Designing a minibinder against a DUF1877 domain-containing protein

How does a small helical protein grip a surface that is partly oily and partly charged? That was the problem posed by our target, a DUF1877 domain-containing protein. The site was mostly helical, with a short stretch of loop, and it set aromatic rings and very small residues alongside acidic and basic side chains. A binder had to cover the nonpolar parts while leaving each polar group either a partner or access to water.

The target sequence was: MTYEYFGAPDRATAARVPPLIDPTDTVERPTNSYVSIVKPETVSAMVLSLLGDTPPDATPPLELVVLHPAHAVMQLPPMLMDVLRNATEEELGAAAFIWSTFPDRRVPRDAYLLYRMLHDWTKFARDLHHAGHQLYCLMHS

The starting design, a minibinder of 76 residues, was: NEENKELLRFLRRVLRVAVKIVQKSGGYYSDESLKKFEKLKKKVEKFISKKDQSNEEKARELIKELAEFVRSIFSQ

All the structures and binding effects described here came from computation, not from measurement. At the start, the binder met the target with its first and third helices. Each round mutated the working design, meaning the best one so far, and was compared with it.

Round 1. Mutating A to R at position 67 was predicted to boost binding. The alanine, in the binder's third helix, had rested against target F97. The arginine lay along target S100 and hydrogen-bonded to the backbone at S100 and R109, while the binder's R71 lost its own bond to the S100 backbone. Backbone carbonyls are good acceptors for arginine, so the longer reach probably supplied a better polar anchor. R67 entered the working design.

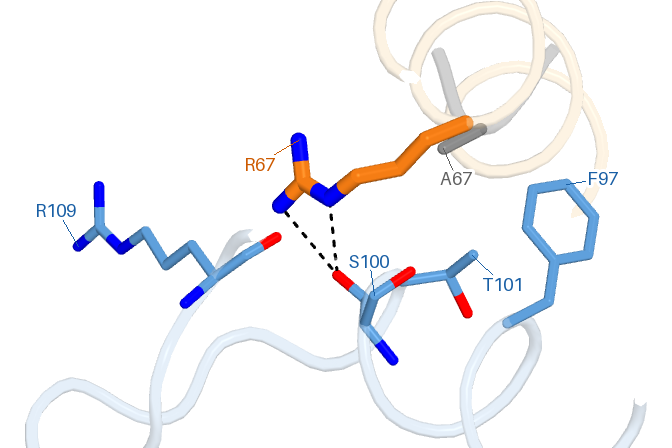
A to R at position 67 beside target F97, S100, T101 and R109, with the old side chain gray, the new one orange and target residues blue. In every panel, a dashed line is a polar contact in that particular model; the text counts only contacts that most of the models share.

Round 2. With F to E at position 10, predicted affinity decreased sharply. This phenylalanine in the first helix had nestled among target G93, A111, Y112 and Y115, and the variant could not be placed on the target with confidence. The likely reason was that glutamate removed a broad nonpolar face and brought a charge to a spot with no obvious partner for it. We kept F10.

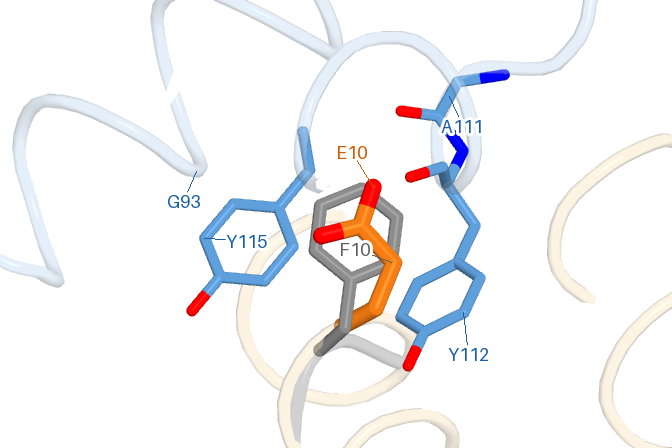
F to E at position 10, overlaid on the earlier design's pose, with target G93, A111, Y112 and Y115.

Round 3. Two mutations in the first helix, R to E at position 16 and V to M at position 17, were together predicted to be very damaging. R16 had formed a salt bridge with target E90, and V17 had sat against target A94 and F97. No reliable binding arrangement emerged for the variant. Glutamate may have turned attraction into repulsion, and methionine may have been too long for the space, but their effects could not be separated. Neither was kept.

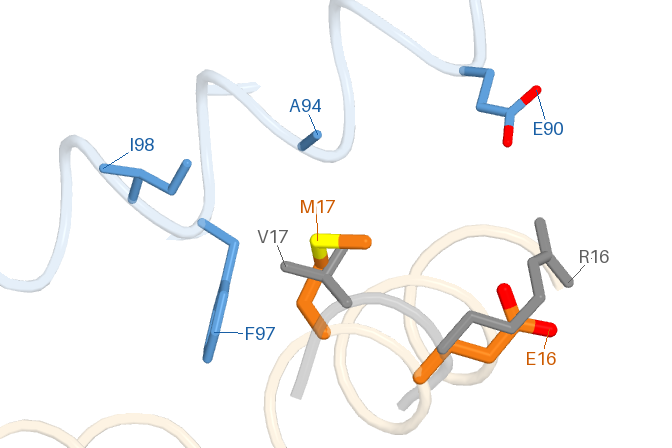
R to E at position 16 and V to M at position 17, with target E90, A94, F97 and I98.

Round 4. The variant with V to Y at position 70 was expected to be a much weaker binder. From the third helix, the valine had touched target F97 and T101; with tyrosine, the placement of the binder became uncertain. A large ring presumably could not fit where a compact, branched side chain had sufficed. The valine stayed.

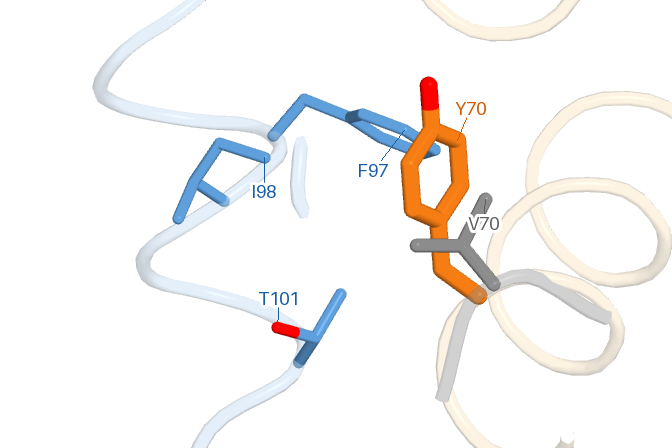
V to Y at position 70, superimposed on the earlier design's pose, with target F97, I98 and T101.

Round 5. Predicted affinity increased when K to D at position 24 was combined with R to I at position 71. Position 24, in the first helix, had no lasting target contact in either form. Position 71, in the third, traded a hydrogen bond to the backbone of target T101 for nonpolar contact with that residue, and elsewhere the binder's E3 gained a salt bridge to target R116. Isoleucine could suit the threonine's methyl group, and both mutations made the binder less positive, perhaps helpful at a site bearing arginines. Neither could be credited alone, and both were carried forward.

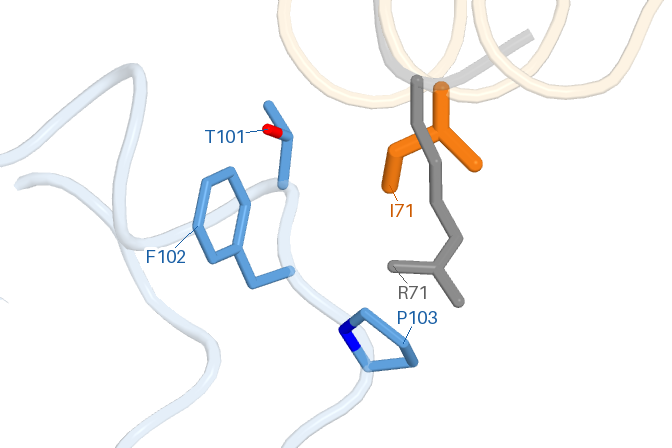
R to I at position 71, with target T101, F102 and P103.

Round 6. Changing K to R at position 58 left predicted affinity about the same. Neither side chain engaged the target consistently from this spot in the third helix. With the charge preserved and no partner involved, there was little to gain or lose, and we retained the lysine.

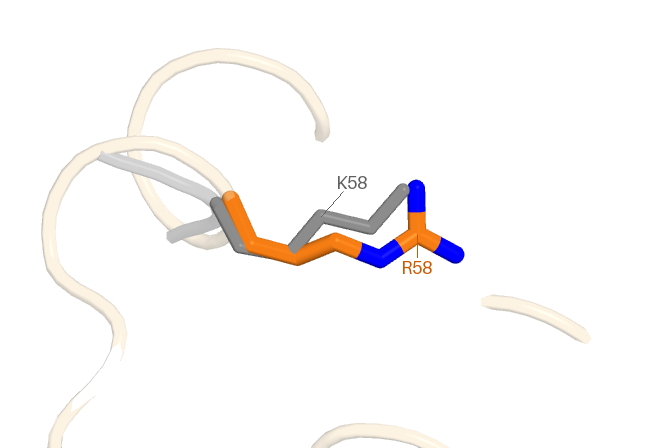
K to R at position 58, with no target residue near enough to be drawn.

Round 7. F to I at position 10 was predicted to diminish binding greatly. In place of the ring's contacts with target G93, A111, Y112 and Y115, there was again no dependable model of the complex. Isoleucine is hydrophobic, so unwanted charge could not explain both this result and round 2. What both replacements lacked was a flat aromatic ring, which probably fitted over the glycine and against the tyrosines. F10 remained.

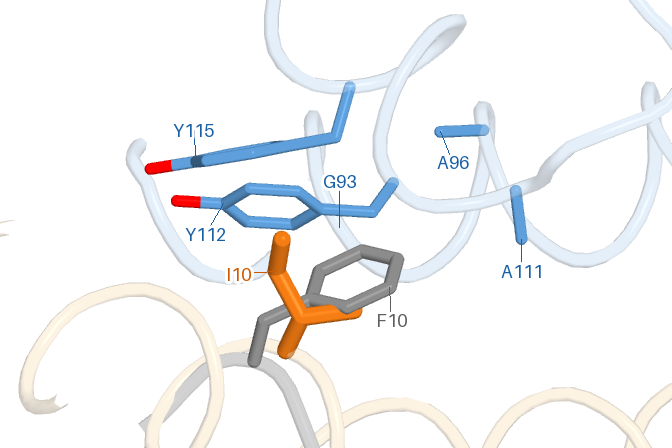
F to I at position 10, laid over the earlier design's pose, with target G93, A96, A111, Y112 and Y115.

Round 8. Pairing E to A at position 65 with L to A at position 66 caused a large decrease in predicted affinity. In the third helix, E65 had made no persistent target contact, whereas L66 had leaned on target F97. The variant could not be positioned reliably. This round alone could not tell us whether one mutation or the combination was responsible, and both were discarded.

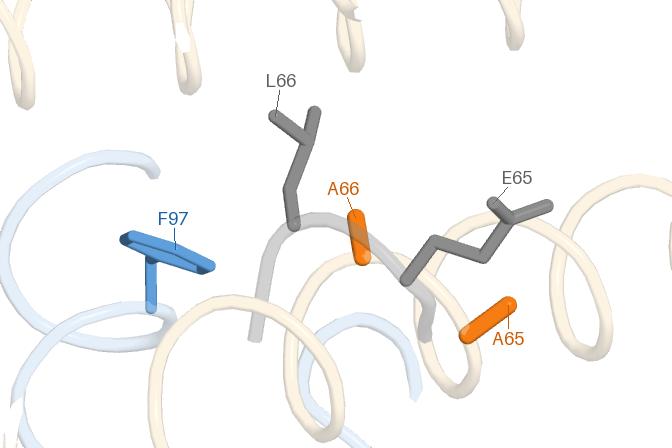
E to A at position 65 and L to A at position 66, overlaid on the earlier design's pose, with target F97.

Round 9. The mutation I to L at position 71 was predicted to be strongly damaging. Both side chains lay against target T101, so the contacts did not explain the loss. These isomers branch at different carbons, and a finer difference in fit may have mattered, but that was only a guess. The working design kept I71.

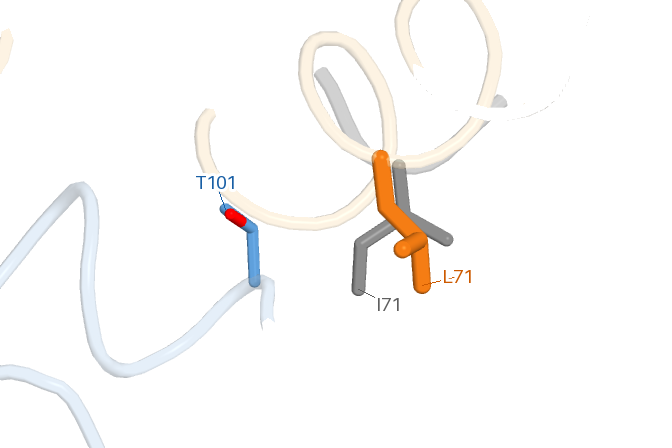
I to L at position 71, next to target T101.

Round 10. A to F at position 18 was predicted to be tolerated, with no clear gain. The alanine in the first helix had only grazed target F97. The phenylalanine made fuller contact with that ring and the binder's I21 joined it, yet the extra contact brought no predicted benefit. Perhaps F97 was already adequately covered by its other neighbours. We stayed with alanine.

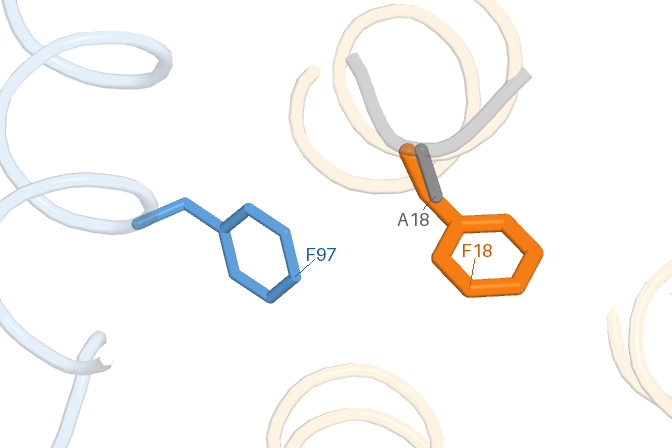
A to F at position 18, next to target F97.

Round 11. With S to N at position 25, the design was expected to bind about as well as before. This position in the first helix had no stable contact with the target before or after. Exchanging small polar residues there apparently mattered little, and the mutation was not adopted.

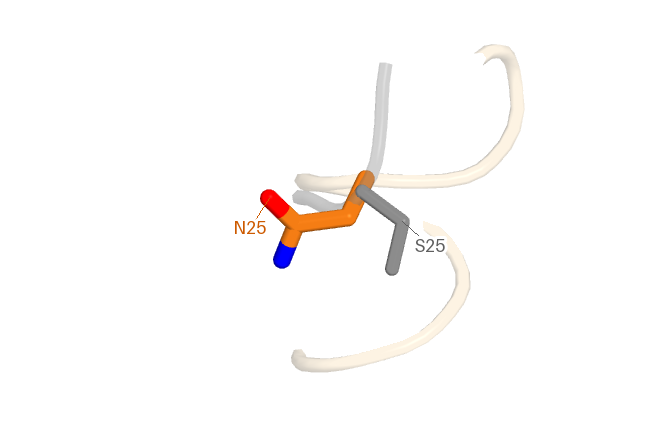
S to N at position 25, with no target residue close enough to show.

Round 12. Predicted affinity hardly moved with E to S at position 6. The glutamate, in the first helix, had lain against target Y112 and Y115 and hydrogen-bonded to Y115, but it had also been near the like charge of target E89. Serine hydrogen-bonded to Y112 instead, and the binder's E3 came into contact with that tyrosine. Lost contact may have been balanced by the new interactions and by relief of repulsion. E6 was retained.

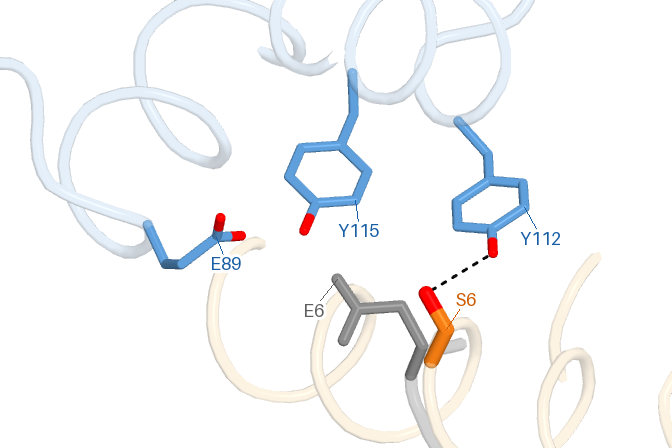
E to S at position 6, with target E89, Y112 and Y115.

Round 13. Mutating R to T at position 13 was predicted to be advantageous. The arginine had stretched from the first helix to touch target E89 and hydrogen-bond to Y115. Threonine gave up those interactions and settled against target G93 and A94. Such small residues let a neighbouring helix come close, and a short side chain probably complemented them better than a long, flexible, charged one. T13 joined the working design.

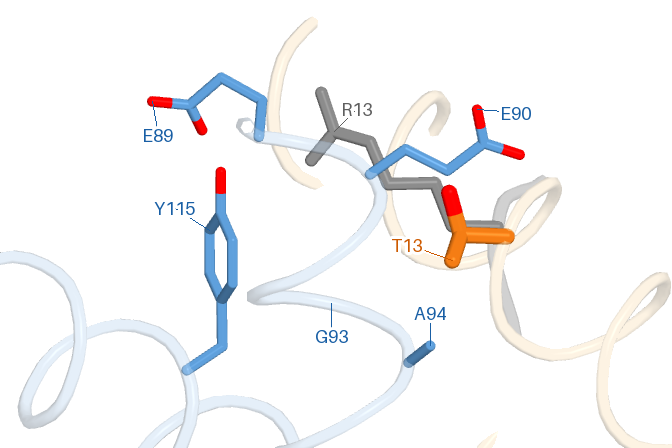
R to T at position 13, with target E89, E90, G93, A94 and Y115.

Round 14. On its own, L to A at position 66 was predicted to leave binding essentially unchanged. Alanine still touched target F97, so leucine's bulk seemed dispensable here. That pointed to position 65, or to the pairing, as the trouble in round 8, although the working design had since gained T13, which might have changed its tolerance. With nothing gained, L66 stayed.

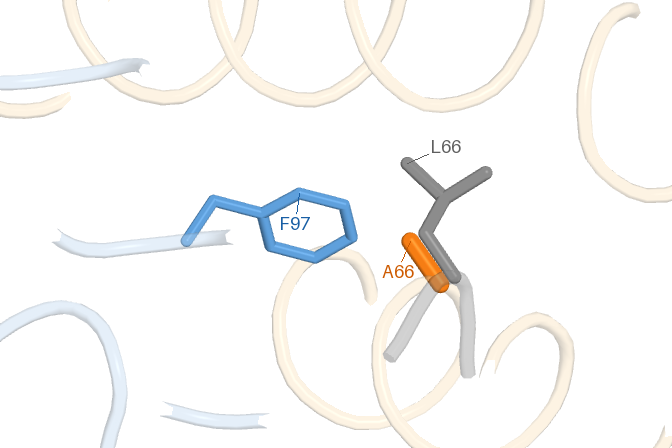
L to A at position 66, next to target F97.

Round 15. S to K at position 75 made no appreciable difference to predicted affinity. Near the end of the third helix, neither residue held a regular contact with the target. The added charge presumably remained in water, and the serine was kept.

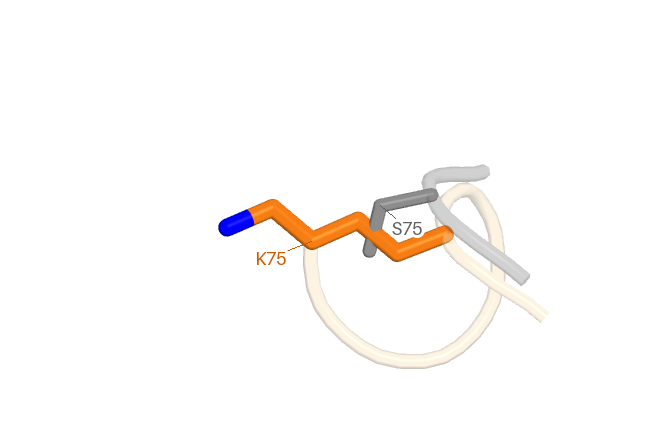
S to K at position 75, with no target residue within drawing range.

Round 16. The variant with I to V at position 63 was expected to be neither a stronger nor a weaker binder. Both side chains, in the third helix, merely brushed target F97 and A111. Removing a carbon from so light a contact evidently cost little, and the working design was left as it was.

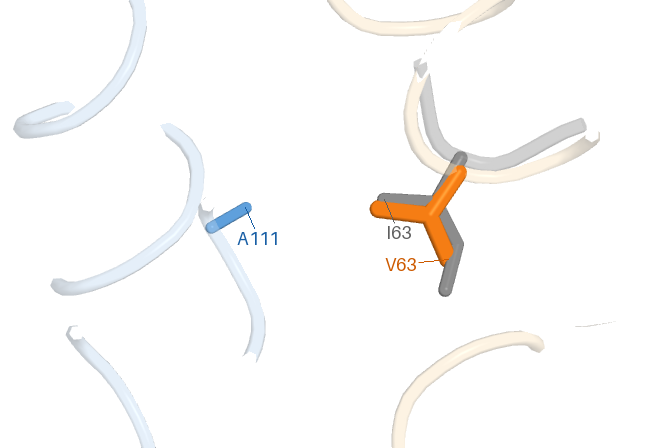
I to V at position 63, near target A111.

Round 17. Together, K to E at position 5 and L to A at position 66 were predicted to be tolerated, without improving binding. Position 5, in the first helix, found no steady partner on the target with either charge, and alanine at 66 maintained the contact with target F97. This agreed with round 14, and neither mutation was carried forward.

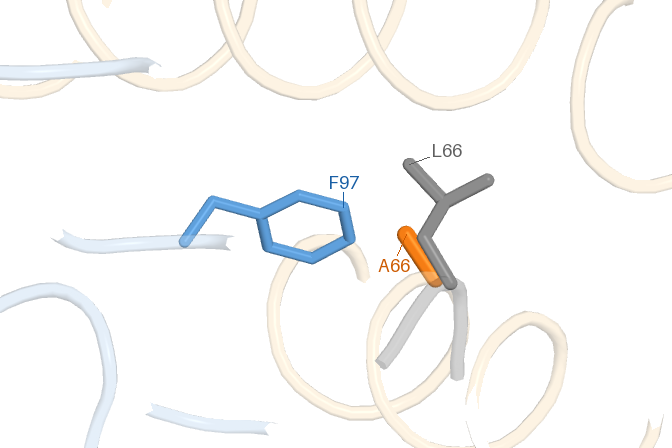
L to A at position 66 in the doubly mutated variant, beside target F97.

The best design overall was therefore the one from round 13, carrying R to T at position 13, K to D at 24, A to R at 67 and R to I at 71. It was expected to be a far stronger binder than the starting design, and its interface was modelled with confidence.

The final sequence was: NEENKELLRFLRTVLRVAVKIVQDSGGYYSDESLKKFEKLKKKVEKFISKKDQSNEEKARELIKELREFVISIFSQ

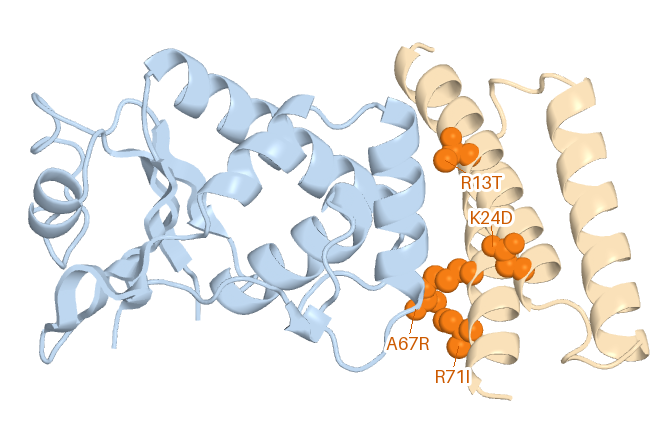
The whole final complex, with the target pale blue, the binder pale orange and the side chains that differ from the start as orange spheres.

So what did this target want from a binder? In the first helix, the predictions favored an aromatic ring at position 10, among target G93, A111, Y112 and Y115, and a short side chain such as threonine at 13, over target G93 and A94. In the third helix, they favored arginine at 67, bonding to the target backbone at S100 and R109 despite the latter's positive charge, and compact, branched valine at 70 and isoleucine at 71 against target T101. The binder's V14, V17, L66 and V70 covered target F97, while R16 and E6 formed salt bridges with target E90 and R116, although position 6 also accepted serine.

The predictions argued against losing the ring at 10, placing a bulky ring at 70 or substituting leucine at 71. They also disfavored glutamate at 16 with methionine at 17, and alanine at both 65 and 66, each tested as a pair. More bulk near target F97 at position 18 offered no predicted gain, and neither did the mutations at 25, 58 and 75, away from the target. Overall, the predictions favored side chains shaped to fit this surface, backed by a few well-placed polar partners.